# Reading a Binder Against a Universal Stress Protein, One Substitution at a Time

Our target today is a universal stress protein from Roseibacillus, possibly just one domain of it.

Target sequence: MKRILAAIDFSDVSSEVLAQTAALAQATGAQVTLVHGIEQLAAFYDIYGYTIPDVTSFETHARQRAQKALEERAQELQLSPDRYQTRVLTGPLVDSLIDCAREIDADLIVLGSHGHGIVARMLLGSTAQRIVNEAVLPSLIVPA

Starting minibinder, 92 residues: MILTIKEYLESQVEPEVWEKILDRLLEEVGLEEDVKAHYDEENNNLIFEDDDGEDVLGLLRVVENEEEDSYIAFLLIQDENLQIKKYVYEIN

Predicted starting complex, target first:
């Protein structure tokens, strides 16, 4: 195992995703790419032919805030800086995760079973279900 | 310059329009009319900032759609999970 792609959404399960990723990275010596997805706003902004400059600035600030939060949470991996990278993904989440996994040649995808607010009934969230069905590589699904 | 959401809307559109926008913001987003934000005169946007004024947390803008004789309100917010929420209201 050489490359782990771990995804968090800053929900309650994110701490467990980070803990499991850290344990695997320490045991295997794997590199970690920690990601968070946000929606791409470009098509939304161009309604009726208008381009709104501050909407572009908002997207830039939102990405920067997410990147900063990822870097802060990456400290929980307890890895030297050369063992991990952080990246904010934009666009549809599942497609972006699969594209990222392919781009970095990931051996494993790690993600939570569902987001915050779901009652524990052993039900997988839509992102986890789609990754299990659509990704062509091993996935580790971390329960809440 | 600091304005409330109502003050911004009153400067942009007529009462029939801003009343409908306020109702939608309250019902769908939970944003009350007396919430204060920074008015960006250059871009004609209402900008919601964090307590320190260092980060932009949201943006509200009203534009006229002359082709449909209507107004469009755009609201963008980054929530506590760092997800971007989008709201678009077309008012005739």
């Amino acid at each position: 195992m050489k490359r782990i792609l771990a995804a968090i959404d800053f929900s309650d399960v994110s701490s467990e995703v980070l803990a499991q990723t850290a344990a695997l990275a320490q045991a295997t010596g794997a590199q970690v790419t920690l990601v968070h997805g946000i929606e791409q706003l470009a098509a939304f902004y161009d309604i009726y032919g208008y381009t709104i400059p501050d909407v572009t600035s908002f997207e830039t600030h939102a990405r920067q805030r997410a990147q900063k939060a990822l870097e802060e949470r990456a400290q929980e991996l307890q890895l030297s800086p050369d063992r991990y990278q952080t990246r904010v993904l934009t666009g549809p989440l599942v497609d972006s995760l699969i594209d990222c996994a392919r781009e970095i040649d990931a051996d494993l995808i790690v993600l939570g079973s569902h987001g915050h607010g779901i009652v524990a009934r052993m039900l997988l969230g839509s992102t986890a279900q789609r990754i299990v069905n659509e990704a062509v590589l091993p996935s580790l699904i971390v329960p809440a | 310059m600091i304005l409330t959401i109502k003050e911004y809307l009153e400067s942009q559109v007529e009462p029939e329009v801003w009343e409908k926008i306020l109702d939608r913001l309250l019902e769908e987003v939970g944003l009350e009319e007396d919430v204060k934000a920074h008015y960006d005169e250059e871009n004609n946007n209402l900008i919601f900032e964090d307590d320190d004024g260092e980060d932009v947390l949201g943006l509200l803008r009203v534009v006229e759609n002359e082709e449909e004789d209507s107004y469009i309100a755009f609201l963008l917010i980054q929530d506590e999970n760092l997800q971007i929420k989008k709201y678009v209201y077309e008012i005739n």

A prediction model supplies every structure and every binding outcome you will hear about; nothing here has been measured at the bench.

## Q83->E

We begin on the binder's strand 6. In the starting design, which is our first incumbent, the side chain of Q83 hydrogen-bonds to the target's H36 and to the backbone of its G37. The substitution is Q83->E, nearly the same size but negatively charged.

This design is predicted to bind about as tightly as the incumbent, so the incumbent stays. Both hydrogen bonds disappear from the model, and E83 sits close to the target's D9, another negative charge. That looks unfavorable on paper, and the contacts don't explain why the prediction hardly moves.

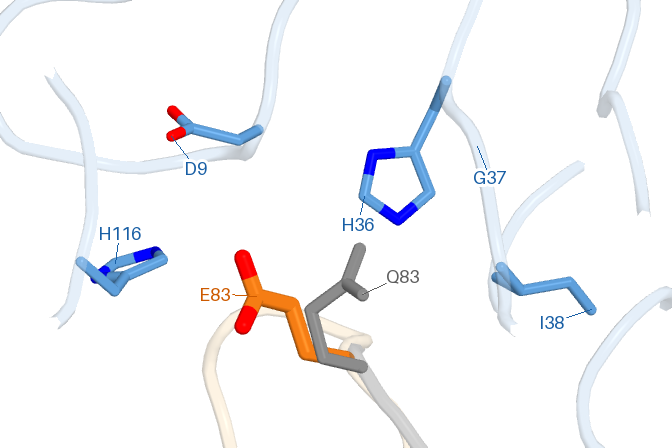
Q83->E on the binder, old side chain gray and new one orange, with the target's D9, H36, G37, I38 and H116 in blue. In every panel, a dashed line is a polar contact in that particular model; the text follows the consensus of the predictions, so the two can differ.

## N45->L

Next, strand 3. The binder's N45 lies at the edge of the interface, only loosely near the target's I52 and D54. The substitution N45->L trades a polar side chain for a greasy one.

The expected affinity is essentially unchanged, and the incumbent stays. L45 makes only a loose approach to D54. Elsewhere, the binder's V56 and L59 both pick up contact with the target's F58, while L82 loses its contact with R65. A likely reason for the flat result is that leucine finds no nonpolar partner here.

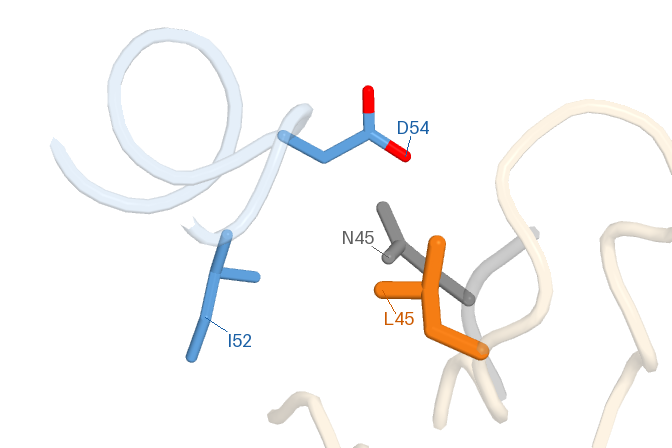
N45->L on the binder, shown with the target's I52 and D54.

## D55->N

Now a loop residue. The binder's D55 rests against the target's R65 and forms a salt bridge with it. D55->N keeps the shape almost identical and removes the charge.

Again the prediction is level with the incumbent, which we keep. N55 still touches R65, but the salt bridge is gone. We can infer that this charge pair adds little to the modelled binding, at least while a polar side chain of similar size remains in contact.

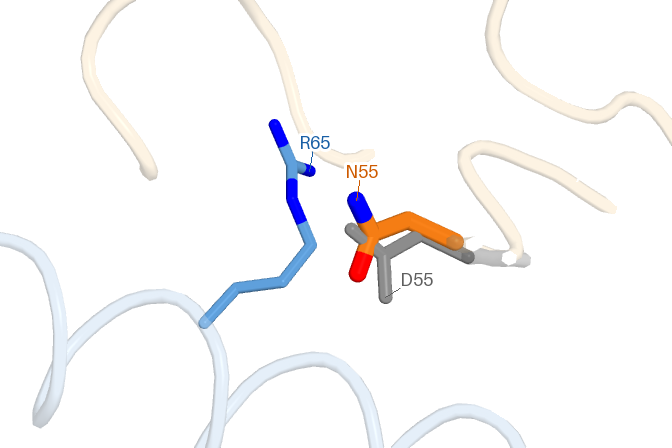
D55->N on the binder, shown with the target's R65.

## K86->P

Back to strand 6. The binder's K86 lies against the target's E39, L41 and F44, and it forms a salt bridge with E39. The substitution K86->P gives up the charge and the long, flexible chain together.

This design is predicted to bind more tightly, and it becomes the incumbent. P86 keeps its contacts with L41 and F44 and loses E39 altogether. Around it, the binder's V56 gains contact with F58, and the side chains of N81 and Q83 gain hydrogen bonds to the backbone of F10 and E39. The likely reason is that a compact nonpolar residue suits L41 and F44, and that this outweighs the lost salt bridge.

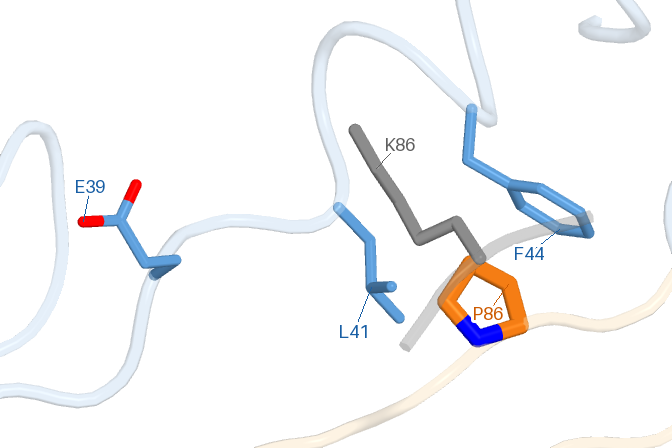
K86->P on the binder, shown with the target's E39, L41 and F44.

## L76->F / Q78->M

Two substitutions arrive together on strand 5. In the incumbent, the binder's L76 packs against the target's V55 and F58. Its neighbor Q78 touches A62 and R65, and its side chain hydrogen-bonds to R65 and to the backbone of A62. The changes are L76->F, a larger aromatic, and Q78->M, which is nonpolar.

Together they are expected to reduce affinity, so the incumbent holds. F76 actually reaches more of the target: L41, Y45, V55 and F58. M78 still touches A62 and R65, but both of the glutamine's hydrogen bonds are gone, as methionine's side chain offers no good replacement. That loss may matter, though this design can't tell us which substitution is responsible.

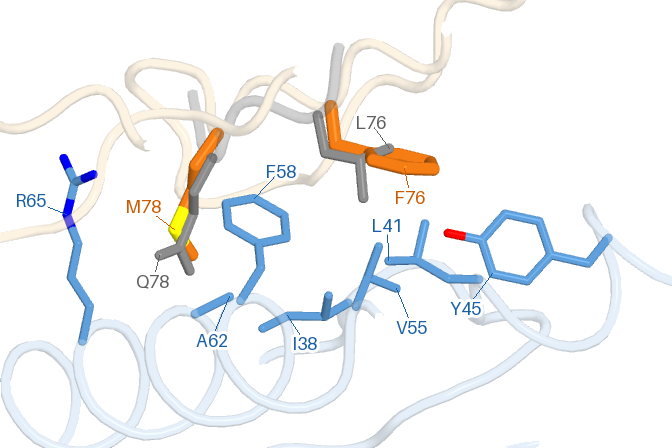
L76->F and Q78->M on the binder, shown with the target's I38, L41, Y45, V55, F58, A62 and R65.

## R61->H

On strand 4, the binder's R61 makes a single contact, with the target's P53. The substitution R61->H swaps a long charged chain for a smaller aromatic ring.

Here the design is expected to enhance affinity, and it takes over as the incumbent. The binder's H61 contacts Y50, I52 and P53, and hydrogen-bonds to Y50. Nearby, N43 now touches P53 and D54, although Q83 loses its hydrogen bond to the backbone of E39. A reasonable inference is that histidine suits this patch because it offers both a ring for the nonpolar and aromatic surfaces and a polar group for the tyrosine.

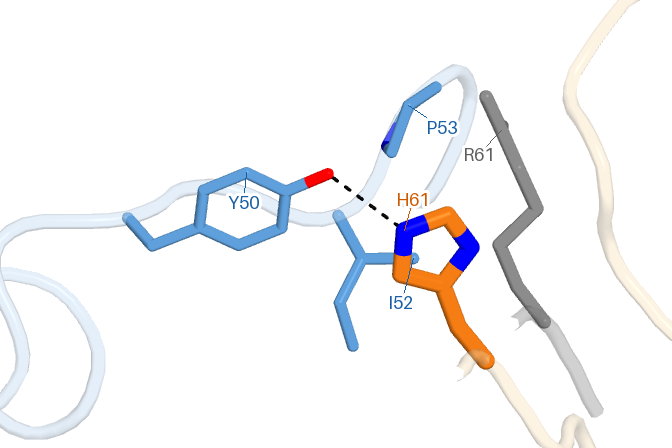
R61->H on the binder, shown with the target's Y50, I52 and P53.

## G58->F / P86->L

This design pairs strand 4 with strand 6. The binder's G58 is only loosely near the target's F58, while P86 packs on L41 and F44. The substitutions are G58->F and P86->L.

The pair is predicted to weaken binding, and we return to the incumbent. The new phenylalanine gets no closer to the target than glycine did. L86 keeps F44 and adds Y45, but lets go of L41. Farther off, the binder's D55 loses both its contact and its salt bridge with R65. Introducing a large ring where glycine sat may disturb the neighborhood, but the two changes can't be separated.

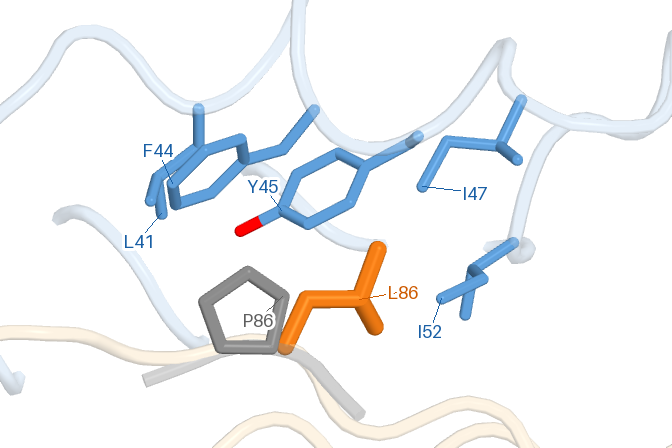
P86->L on the binder, shown with the target's L41, F44, Y45, I47 and I52.

## E80->A / K85->R

Now two binder residues with no steady contact to the target: E80 in a loop and K85 on strand 6. The substitutions are E80->A, which removes a charge, and K85->R, which keeps one.

The prediction doesn't shift in any meaningful way, and the incumbent stays. Neither new residue finds a steady contact. Q83 does regain its hydrogen bond to the backbone of E39 and also touches I38, without visible benefit. The simplest reading is that both positions sit too far from the target to matter much.

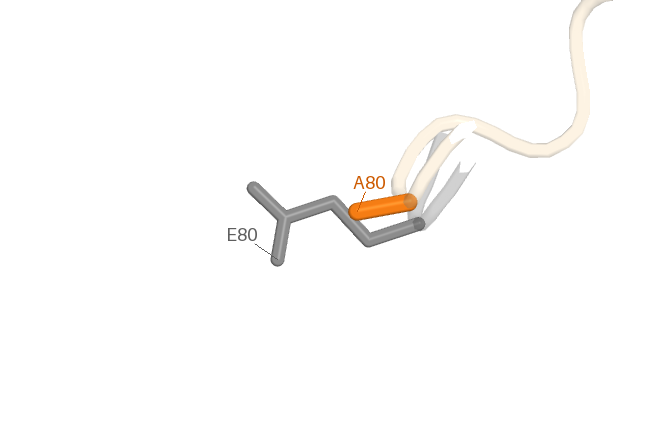
E80->A on the binder, with no target residue close enough to be drawn.

## L57->I / N81->F

Another pair. On strand 4, the binder's L57 packs against the target's R65. In the loop before strand 6, N81 touches H116, and its side chain hydrogen-bonds to the backbone of F10. The substitutions are L57->I, a subtle change of shape, and N81->F, a change from polar to aromatic.

This design is predicted to bind more tightly and becomes the incumbent. I57 keeps the same contact with R65. F81 loses the hydrogen bond but packs on F10, S11 and H116. Since the contacts change mainly at position 81, the aromatic ring beside F10 and H116 is a plausible source of the gain. Still, the two substitutions came together, so that remains a suggestion.

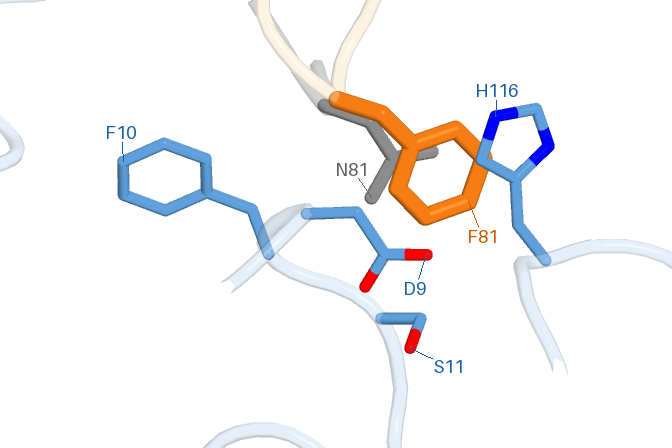
N81->F on the binder, shown with the target's D9, F10, S11 and H116.

## N45->L / L76->F

We revisit two positions in a changed setting. The side chain of the binder's N45 now hydrogen-bonds to the backbone of the target's P53, and L76 packs on L41, I52 and F58. The substitutions are N45->L and L76->F.

The design comes out level with the incumbent, which stays in place. L45 gives up the hydrogen bond but packs on P53. F76 gains F44 and Y45 and loses I52. The binder's H61 also switches its hydrogen bond from Y50 to Y45. Gains and losses may roughly cancel, but the pair doesn't show how each substitution contributes.

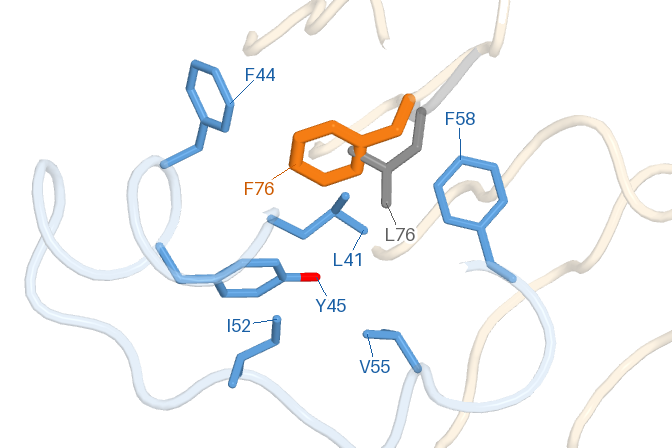
L76->F on the binder, shown with the target's L41, F44, Y45, I52, V55 and F58.

## L82->I / Q83->Y

Two neighbors on strand 6 change at once. The binder's L82 packs on the target's F10 and A66, and the side chain of Q83 hydrogen-bonds to the backbone of G37 and E39. The substitutions are L82->I, similar in size, and Q83->Y, much larger and aromatic.

This design is predicted to bind far more weakly, and the incumbent stays. The model no longer settles on a reliable placement for the binder, so there are no new contacts to interpret. Tyrosine's bulk is one possible cause, but with two substitutions and no dependable structure, we can't assign the blame.

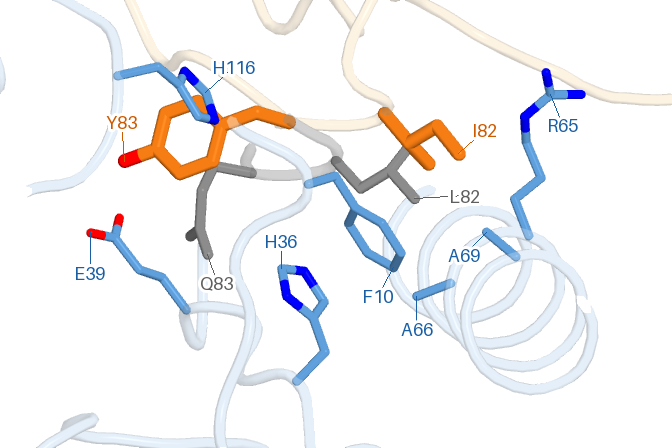
L82->I and Q83->Y on the binder, shown with the target's F10, H36, E39, R65, A66, A69 and H116.

## L76->F

Here is the strand 5 substitution by itself. The binder's L76 packs on the target's L41, I52 and F58, and L76->F enlarges it.

On its own, the change is expected to hurt, and we keep the incumbent. F76 touches L41, F44, Y45 and F58, but not I52. Nearby, N43 loses contact with P53, and N45 loses its hydrogen bond to that residue's backbone. The larger ring may fit less comfortably and unsettle its surroundings, even though it touches more residues.

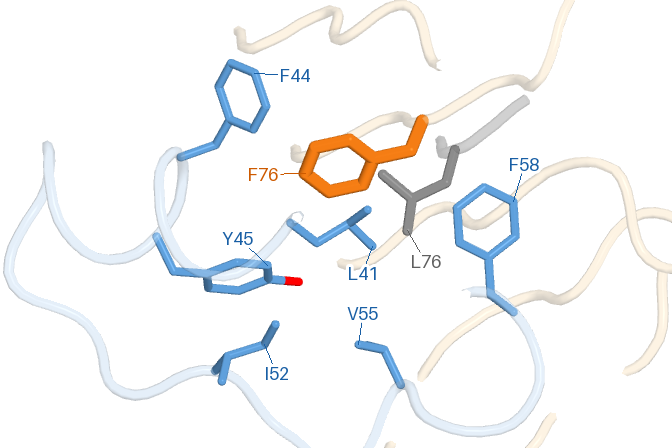
L76->F alone on the binder, shown with the target's L41, F44, Y45, I52, V55 and F58.

## D55->P / P86->S

The binder's D55 touches the target's R65, and P86 packs on L41 and F44. The substitutions are D55->P in the loop and P86->S on strand 6.

Together they are predicted to weaken binding, leaving the incumbent in place. P55 moves onto the target's H61, with its backbone hydrogen-bonding to R65. S86 keeps F44 but loses L41. Serine is small and polar, a poor match for that nonpolar pair, which may contribute; the share due to P55 is unknown.

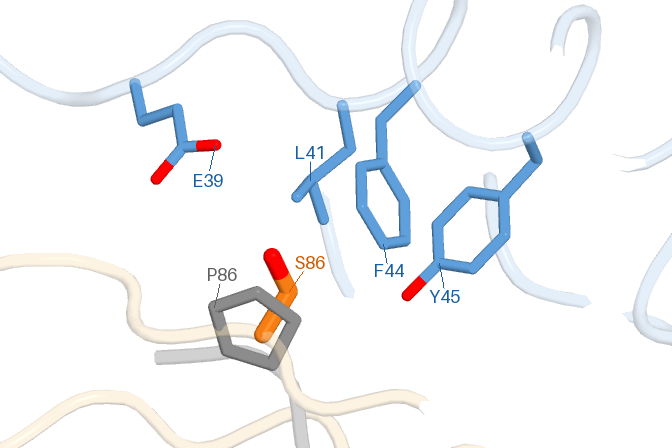
P86->S on the binder, shown with the target's E39, L41, F44 and Y45.

## N43->Y

In a loop, the binder's N43 touches the target's P53 and D54. N43->Y puts a much larger aromatic side chain there.

The predicted binding stays where it was, and so does the incumbent. Y43 touches the same two residues, P53 and D54. The extra size seems to be tolerated but brings no new partner.

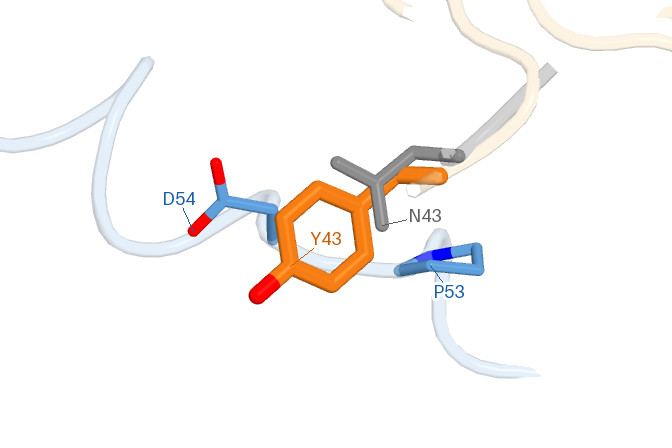
N43->Y on the binder, shown with the target's P53 and D54.

## I77->V

On strand 5, the binder's I77 is only loosely near the target's F58. I77->V trims the side chain slightly.

No real difference is predicted, and the incumbent remains. V77 is just as loosely placed near F58, so a small nonpolar change probably has little to act on.

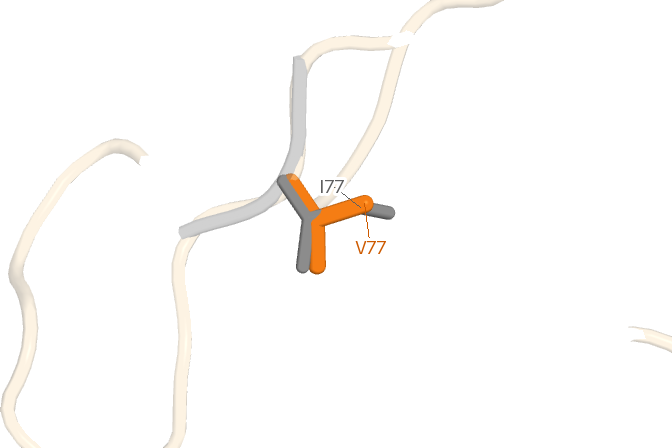
I77->V on the binder, with no target residue close enough to be drawn.

## I77->M

At the same position, with the same loose approach to the target's F58, I77->M tries a longer, more flexible nonpolar chain.

Once more the design matches the incumbent, which we keep. M77 gets no firmer hold on F58. Neither the shorter nor the longer side chain changes the picture.

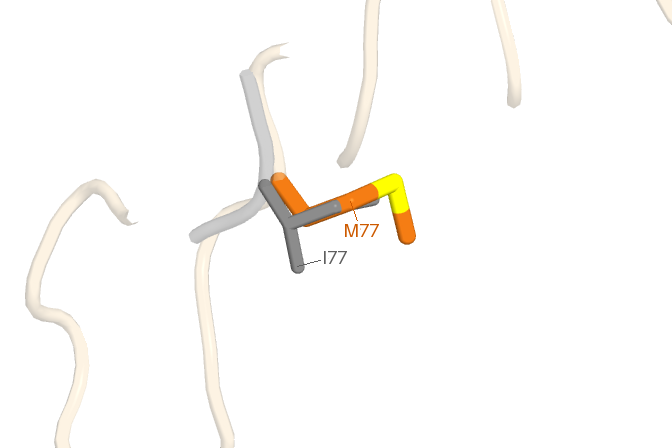
I77->M on the binder, with no target residue close enough to be drawn.

## I84->Y

On strand 6, the binder's I84 packs on the target's I38, L41, F58 and A62. I84->Y brings in a larger aromatic with a polar hydroxyl.

This substitution is predicted to weaken binding by a large margin, and the incumbent stays. Y84 keeps L41, F58 and A62 but loses I38, while the binder's F74 loses contact with F44. Most local contacts survive, so the list only partly explains the drop. Tyrosine's extra bulk and polarity in a mostly nonpolar spot are the likely trouble.

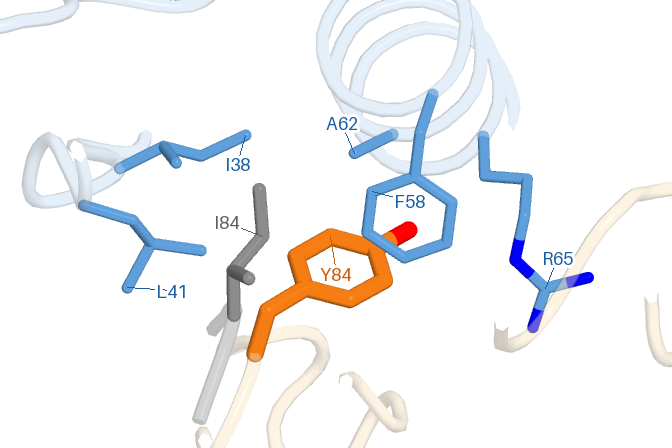
I84->Y on the binder, shown with the target's I38, L41, F58, A62 and R65.

## Q78->Y

Last, strand 5 again. The binder's Q78 touches the target's A62 and R65, and its side chain hydrogen-bonds to R65 and to the backbone of A62. Q78->Y keeps a polar group but adds a large ring.

The design is expected to reduce affinity severely, so the incumbent stands. Y78 still touches A62 and R65, and it hydrogen-bonds to the backbone of A62 and A66, but the hydrogen bond to R65 is lost. Elsewhere, I57 loses R65, and Q83 loses the backbone of E39. Tyrosine's size is a plausible problem, since hydrogen bonding as such is not absent.

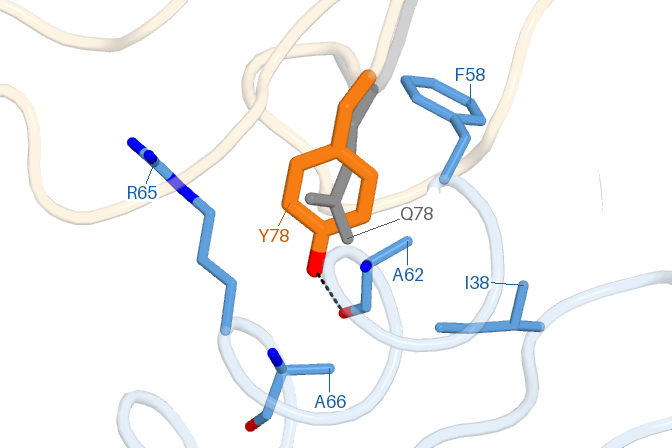
Q78->Y on the binder, shown with the target's I38, F58, A62, R65 and A66.

## The final design

The overall best is therefore the design that introduced L57->I / N81->F, which also carries K86->P and R61->H. It is predicted to bind far more tightly than the starting design.

Final binder sequence: MILTIKEYLESQVEPEVWEKILDRLLEEVGLEEDVKAHYDEENNNLIFEDDDGEDVIGLLHVVENEEEDSYIAFLLIQDEFLQIKPYVYEIN

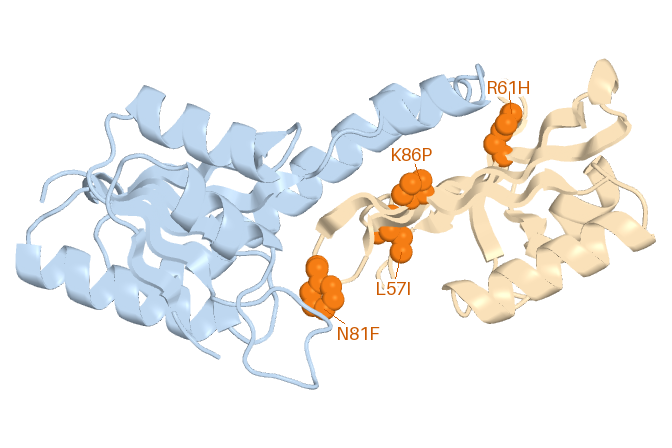
The whole final complex, target pale blue and binder pale orange, with the side chains that differ from the start as orange spheres.

## What this target wants from a binder

The predictions favor a nonpolar core facing the target's L41, F44 and F58. Binder positions 74, 76, 84, 86 and 88 supply it, though 74 and 88 were never varied. At 84, they favor isoleucine over tyrosine by a wide margin. At 76, they favor leucine: phenylalanine hurts alone, and is level only alongside N45->L. At 86, compact proline beats lysine; leucine and serine appear only in weaker pairs, so the case against them is less certain.

Beside that core, position 78 favors glutamine, whose side chain can hydrogen-bond to R65 and to the backbone of A62. Tyrosine is strongly disfavored there, and methionine is doubtful because it was tested only in a pair. Position 83 tolerates glutamate, while tyrosine is suspect only in combination with L82->I.

At the edges, histidine at 61 suits Y50, I52 and P53. An aromatic at 81 looks promising against F10 and H116, with the caveat that L57->I came with it. The salt bridges tested, to E39 and R65, appear dispensable. Positions 43, 45 and 77 tolerate the changes tried alone, and 80 and 85 tolerate theirs together, so they offer little leverage.

The main thing to avoid is judging a substitution by how many residues it touches. Here, the predictions favor side chains whose size and polarity match their neighbors, and they penalize some larger ones that keep most of their contacts.